User: The target is a bacterial Bro-N domain-containing protein: MDTHLAVFEGKQIRKLMHHGEWWFSVTDICTVLTESPDGGAYWRKLKQRLLEEGSQVVTFCHGLKLEASDGKKYETDCANTEGVFRIIQSIP
The starting binder is a nanobody, numbered sequentially along its chain: EVQLVESGGGLVQAGGSLRLFCAASGFTVSKYLMAWLRQAPGKRREWVALIFSESFILYADSVKDRFTISRDNAKNTVSLQMNSLKPEDTAIYFCARIGRREPPLWGQGTQVTVSS
Where do they meet?

Advisor: All structures and binding effects here are computed predictions, not measurements. The site is a largely hydrophobic face of strands and helices. In CDR2, binder Phe56 rests on target Ala6, Ile13, Phe24 and Ile29, while binder Leu50, Leu58 and framework Trp47 gather around target Phe85. In CDR3, binder Arg100 forms salt bridges with target Glu9 and Glu35.

User: Would F56Q/Y59R make predicted binding worse or better?

Advisor: Far worse. The candidate has no reliable pose. Binder Tyr59 only grazes target Thr81 and Phe85, whereas binder Phe56 covers a hydrophobic patch. Polar glutamine probably suits that patch poorly, though the arginine may also contribute.

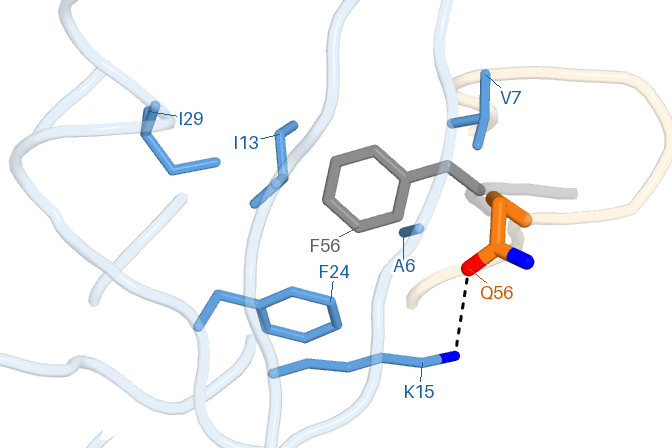
F56Q near target Ala6, Ile13, Phe24 and Ile29, with the old side chain gray, the new one orange and target residues blue. In every panel, a dashed line is a polar contact in that particular model; some don't hold up in repeat predictions, and the text doesn't count them.

User: Is E54N/S55G/F56L bad news for predicted binding?

Advisor: Yes, very bad news. No convincing complex emerges. Binder Glu54 and Ser55 have little contact to lose, so shrinking Phe56 or loosening CDR2 with glycine could be responsible, but the swaps cannot be separated.

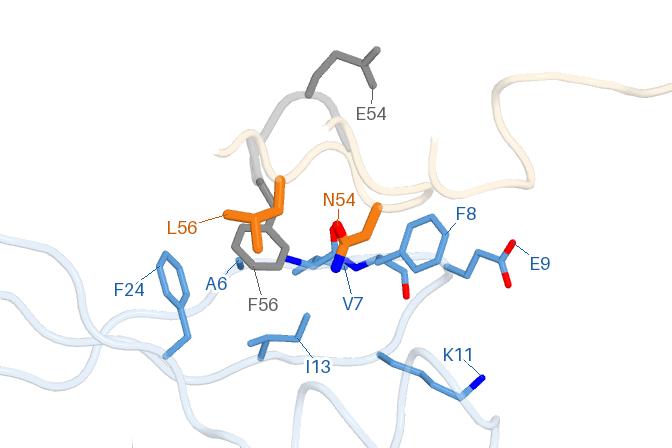
F56L and E54N, laid onto the earlier pose, near target Ala6, Phe8, Ile13 and Phe24.

User: Does E54N/G99H/R100L compromise predicted binding relative to the starting design?

Advisor: No, it's a predicted improvement, and becomes the working design. The pose shifts. Binder position 100 gives up its salt bridges, and the leucine nestles against target Leu33, Thr34, Tyr42 and Ile91. Binder Asn54 meets target Phe8, Lys11 and Val32, where glutamate had no lasting contact, while His99 stays unengaged. Binder Trp47 gains a hydrogen bond to target Gln89, and binder Ser53 loses its bond to target Val7's backbone. The added packing plausibly outweighs the lost charge pairing.

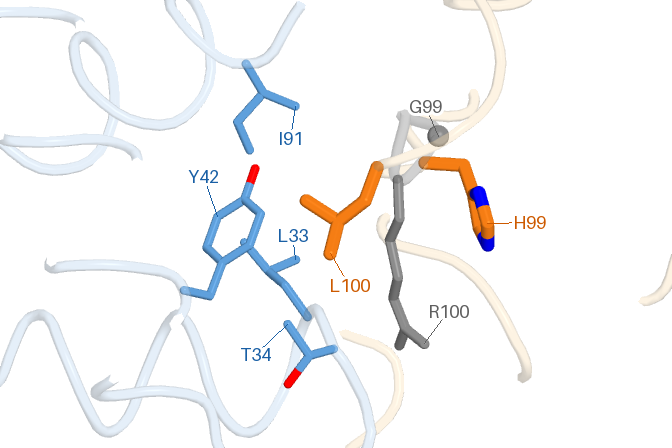
R100L and G99H near target Leu33, Thr34, Tyr42 and Ile91, with the old binder laid onto the new pose.

User: Tell me whether L50R/S53G leaves predicted binding better or worse than the working design's.

Advisor: Much worse, with no dependable pose. Binder Ser53 only brushes the target, but binder Leu50 lies against target Phe85. Burying arginine's charge in that hydrophobic area is the likelier problem.

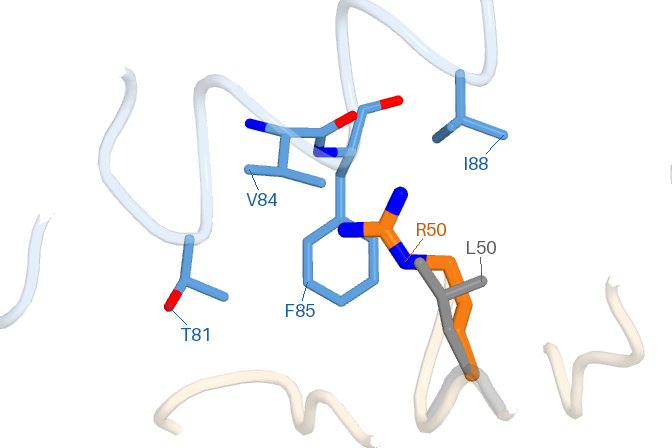
L50R, laid onto the earlier pose, near target Thr81, Val84, Phe85 and Ile88.

User: Say whether S53F/S55F hurts or helps predicted binding.

Advisor: It hurts in the model. Both rings reach target Phe8 and Lys11, extending well beyond the serines' contacts. However, the pose shifts, breaking binder Trp47's hydrogen bond to target Gln89 and pulling binder Phe52 off target Ile88. The added bulk may cost more in overall fit than it gains locally.

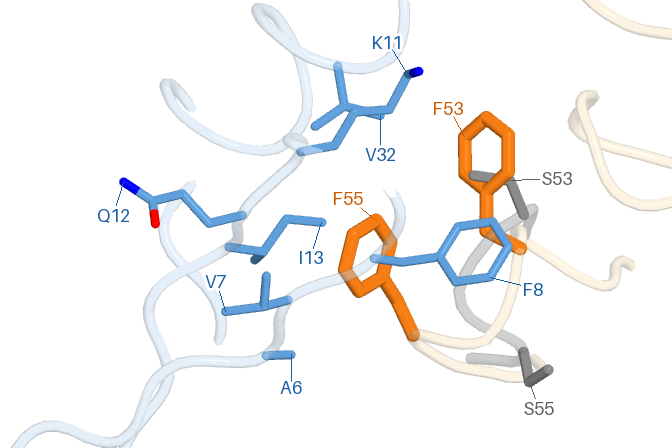
S55F and S53F near target Ala6, Phe8, Lys11 and Val32, with the old binder laid onto the new pose.

User: Does S55E/F56I make this a better predicted binder?

Advisor: No, a worse one. Both binder positions let go of target Phe8. Glu55 finds no steady partner, although Ile56 keeps target Ile13 and Phe24 and adds Ala6. Binder Trp47's hydrogen bond disappears too. A charge beside this hydrophobic patch may be unwelcome, but neither swap is isolated.

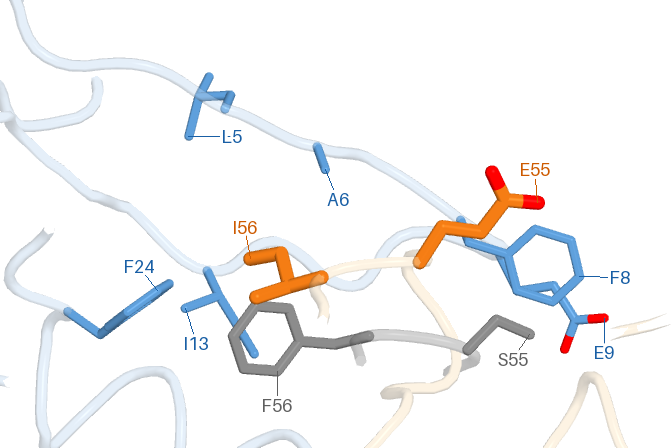
F56I and S55E near target Ala6, Phe8, Ile13 and Phe24.

User: Would S55G/R101K worsen or improve modelled binding?

Advisor: It is predicted to improve it, and both swaps join the working design. The contacts don't explain why. Binder position 55 leaves target Phe8, binder Ile98 loosens from target Ile88, and position 101 has no steady contact either way. Glycine might let CDR2 turn more comfortably.

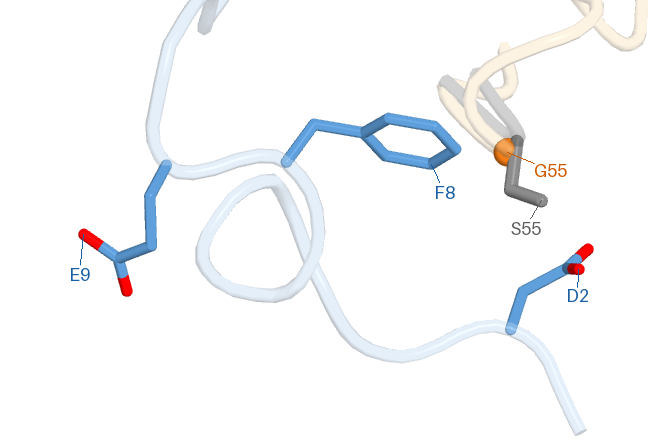
S55G near target Asp2, Phe8 and Glu9.

User: Is K31R/I98V bad news for computed binding?

Advisor: Yes, the predicted loss is large. Binder Arg31, in CDR1, makes a salt bridge with target Glu35, which lysine only grazes. Binder Val98, like isoleucine, hardly reaches target Ile88. Binder Trp47 loses its hydrogen bond to target Gln89, but the contacts don't account for so large a drop.

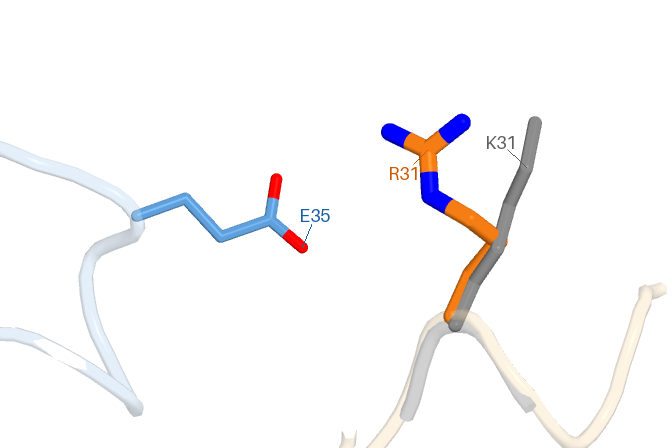
K31R beside target Glu35.

User: Does K31R/F56L compromise predicted binding relative to the working design?

Advisor: Yes, it compromises it. Binder Leu56 retains phenylalanine's contacts with target Ile13 and Phe24. Binder Arg31 again pairs with target Glu35, and binder Trp47's hydrogen bond again goes. That repetition casts suspicion on K31R, and suggests that a new salt bridge need not pay off.

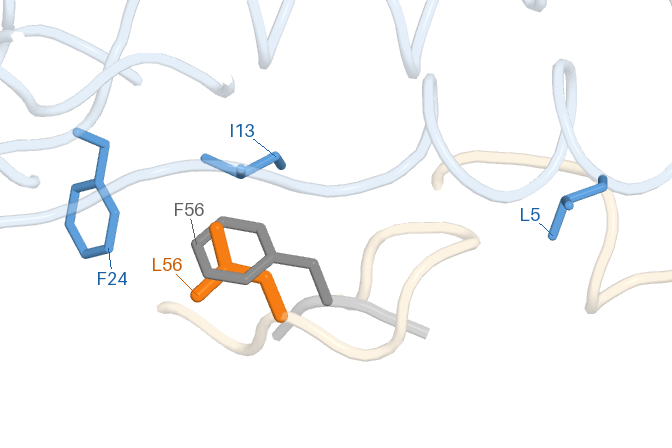
F56L near target Leu5, Ile13 and Phe24.

User: Tell me whether L33A/F56L leaves modelled binding better or worse.

Advisor: Better in the prediction, so this becomes the working design. Binder position 33, in CDR1, withdraws from target Ile88 and now only skims target Leu33. The pose shifts: binder Leu56 adds target Ala6 to Ile13 and Phe24, binder Phe52 reaches target Ile13, and binder Asn54 hydrogen-bonds to target Ala6's backbone while leaving Val32. Trimming bulk may let the binder settle closer. Since F56L also appears in losing candidates, its effect seems to depend on the accompanying swaps.

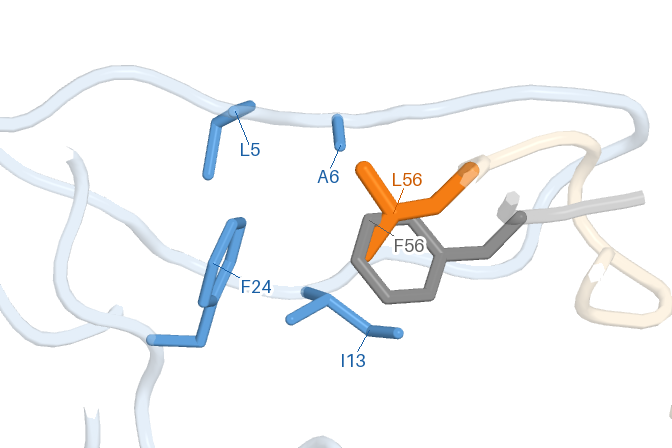
F56L near target Leu5, Ala6, Ile13 and Phe24.

User: Say whether F52Y/N54V hurts or helps computed binding.

Advisor: It hurts badly, leaving no credible predicted pose. Binder Phe52 sits among target Ile13, Ile29, Val32 and Leu33, where tyrosine's hydroxyl would probably lack a partner. Valine also lacks the amide that binder Asn54 can offer target Ala6's backbone. Either change could be responsible.

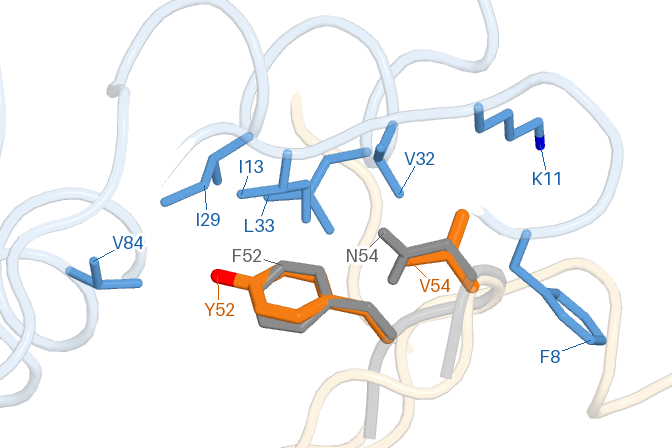
N54V and F52Y near target Phe8, Lys11, Ile13, Ile29, Val32 and Leu33.

User: Does L58F/L100I make this a better binder in the model?

Advisor: No, a far worse one. Binder Phe58 touches the same target residues as leucine: Phe24, Thr81, Val84 and Phe85. Binder Ile100, however, loses target Cys30 and Ile88, along with the hydrogen bonds that Leu100's backbone makes to target Leu33 and Tyr42. Binder His99 also releases target Thr34 and Glu35. Isoleucine branches nearer the backbone, which may keep CDR3 from seating fully, though the new ring could share the blame.

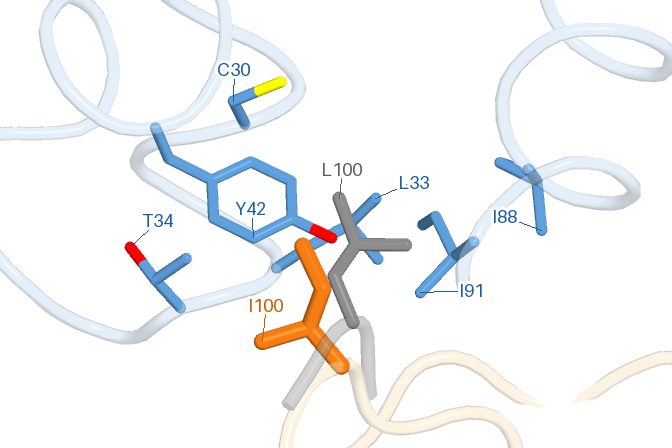
L100I near target Cys30, Leu33, Thr34, Tyr42, Ile88 and Ile91.

User: Would I57E/P103G make predicted binding worse or better?

Advisor: Neither; it comes out about the same, and the working design stays. Neither binder position contacts the target steadily before or after, which probably explains the tolerance.

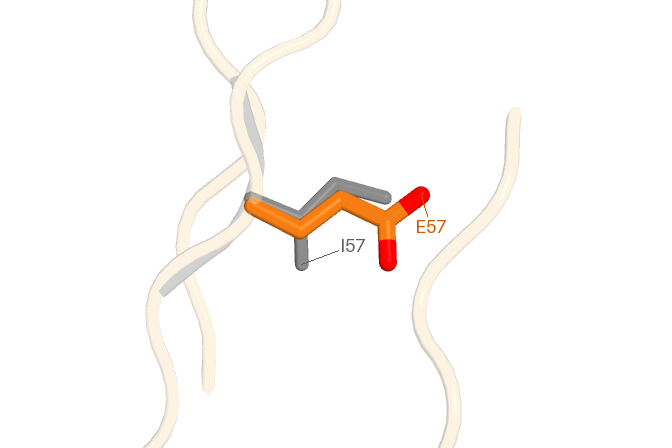
I57E, with no target residue near enough to be drawn.

User: Is H99Q/L100F bad news for modelled binding?

Advisor: Yes, severely so: the model finds no trustworthy pose. In the working design, binder His99 lies against target Thr34 and Glu35 and hydrogen-bonds to Thr34's backbone. Glutamine may not reproduce that fit, and phenylalanine may be too large for the pocket holding binder Leu100.

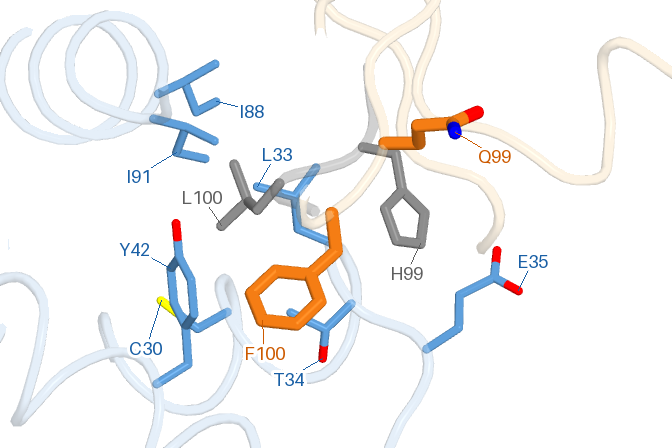
L100F and H99Q near target Cys30, Leu33, Thr34, Glu35 and Tyr42.

User: Does F52L/L100R compromise computed binding?

Advisor: Yes, heavily, and no reliable pose remains. Leucine offers less surface than binder Phe52 to the hydrophobic cluster around target Ile29. Arginine at binder position 100 is compatible with the starting pose, but here it would bring a charge into a largely nonpolar pocket. Both changes plausibly matter.

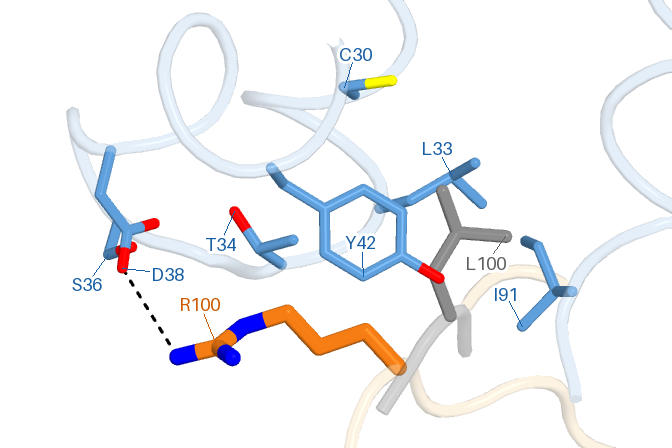
L100R near target Cys30, Leu33, Thr34, Tyr42 and Ile91.

User: Tell me whether N54K/L100N leaves predicted binding better or worse.

Advisor: Far worse, without a convincing complex. Lysine at binder position 54 would put a positive charge beside target Lys11 and could forfeit the bond to target Ala6. Asparagine at binder position 100 resembles leucine in shape, but is polar and presumably ill suited to target Leu33 and Ile91.

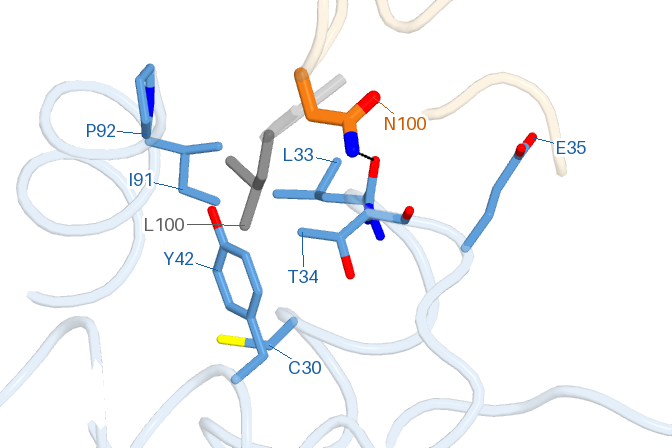
L100N near target Cys30, Leu33, Thr34, Tyr42 and Ile91.

User: Say whether H99G/L100I hurts or helps modelled binding.

Advisor: It hurts the prediction. Binder Gly99 loses histidine's hold on target Thr34 and Glu35, and merely brushes target Ile91. Binder Ile100 again misses target Cys30, Ile88 and the backbone hydrogen bonds, while binder Lys101 leaves target Tyr42. The repeated losses suggest that leucine's shape matters as well as its hydrophobicity.

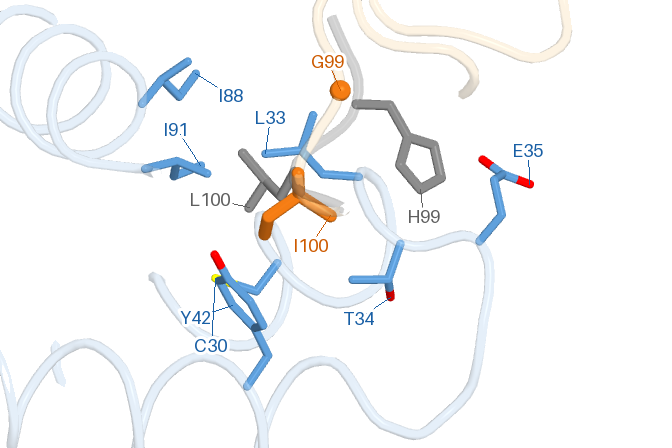
L100I and H99G near target Cys30, Thr34, Glu35, Tyr42 and Ile88.

User: Does N54R/L100V make this a better predicted binder?

Advisor: No, a much worse one. Binder Arg54 keeps target Phe8 but loses Lys11 and the hydrogen bond to Ala6. Binder Val100 preserves the backbone bond to target Tyr42, yet loses the one to Leu33 and falls short of Cys30 and Ile88. Binder His99 also leaves target Thr34. Both loops appear less well anchored.

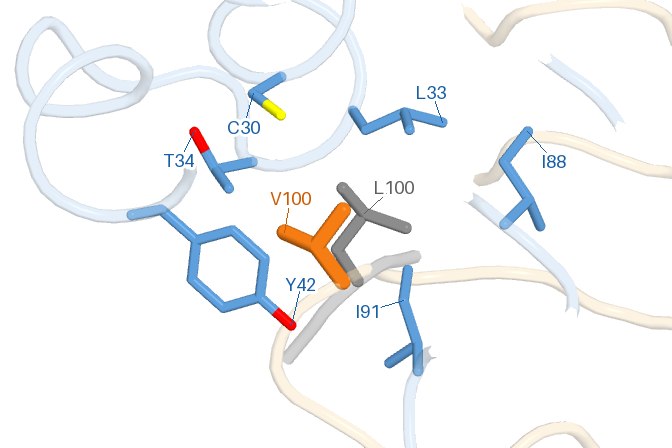
L100V near target Cys30, Leu33, Thr34, Tyr42, Ile88 and Ile91.

User: Would N54G/H99G/L100R worsen or improve computed binding?

Advisor: It is predicted to worsen it greatly, with no dependable pose. The glycines remove the binder side chains contacting target Phe8, Lys11, Thr34 and Glu35, and arginine replaces the leucine in the pocket. Restoring the starting residues at 99 and 100 does not recover the starting pose in this altered binder.

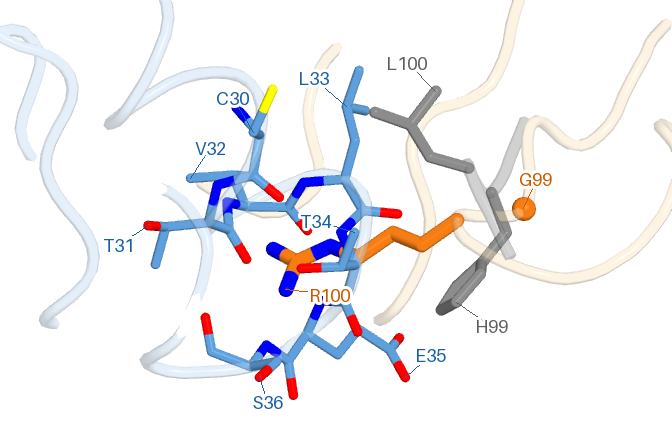
L100R and H99G, laid onto the earlier pose, near target Cys30, Leu33, Thr34 and Glu35.

User: Which design is best overall?

Advisor: The working design carrying L33A/E54N/S55G/F56L/G99H/R100L/R101K. It is predicted to bind far better than the start, and its modelled interface is confident. It includes E54N/S55G/F56L, which fails on the starting design, so the same swaps can fare differently in a different setting.

Its sequence is: EVQLVESGGGLVQAGGSLRLFCAASGFTVSKYAMAWLRQAPGKRREWVALIFSNGLILYADSVKDRFTISRDNAKNTVSLQMNSLKPEDTAIYFCARIHLKEPPLWGQGTQVTVSS

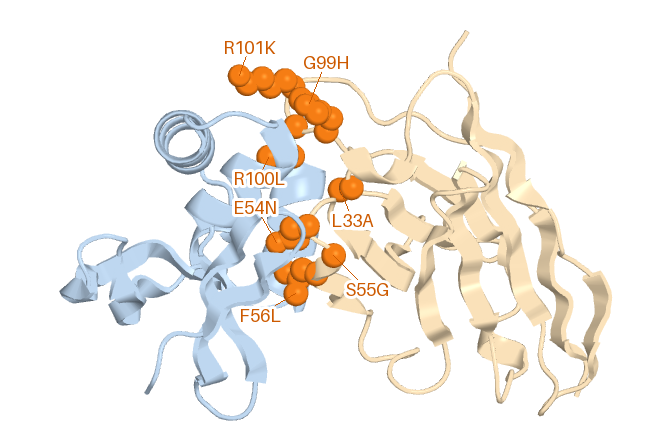
The whole final complex, with the target pale blue, the binder pale orange and side chains that differ from the start as orange spheres.

User: What does this target want from a binder?

Advisor: The predictions favor well-fitted hydrophobic side chains edged by hydrogen bonds, although every candidate combines swaps, so individual preferences are inferences.

In the binder's CDR3, they favor Leu100 in the pocket of target Cys30, Leu33, Thr34, Tyr42, Ile88 and Ile91, with His99 bonding to target Thr34's backbone and Lys101 resting on target Tyr42. In CDR2, they favor Phe52 against target Ile13, Ile29, Val32 and Leu33, Asn54 bonding to target Ala6's backbone, and Leu56 on target Ile13 and Phe24. Binder Leu50, Leu58 and Trp47 cover target Phe85, with Trp47 also bonding to target Gln89. Small residues appear to suit binder positions 33 and 55, while 57 and 103 seem tolerant.

The predictions argue against polar or charged side chains at binder positions 50, 52 and 56, paired rings at 53 and 55, and long positive residues at 54. They give no support to adding a salt bridge from binder position 31 to target Glu35. At binder position 100, they disfavor anything charged, polar, bulkier than leucine or branched next to the backbone.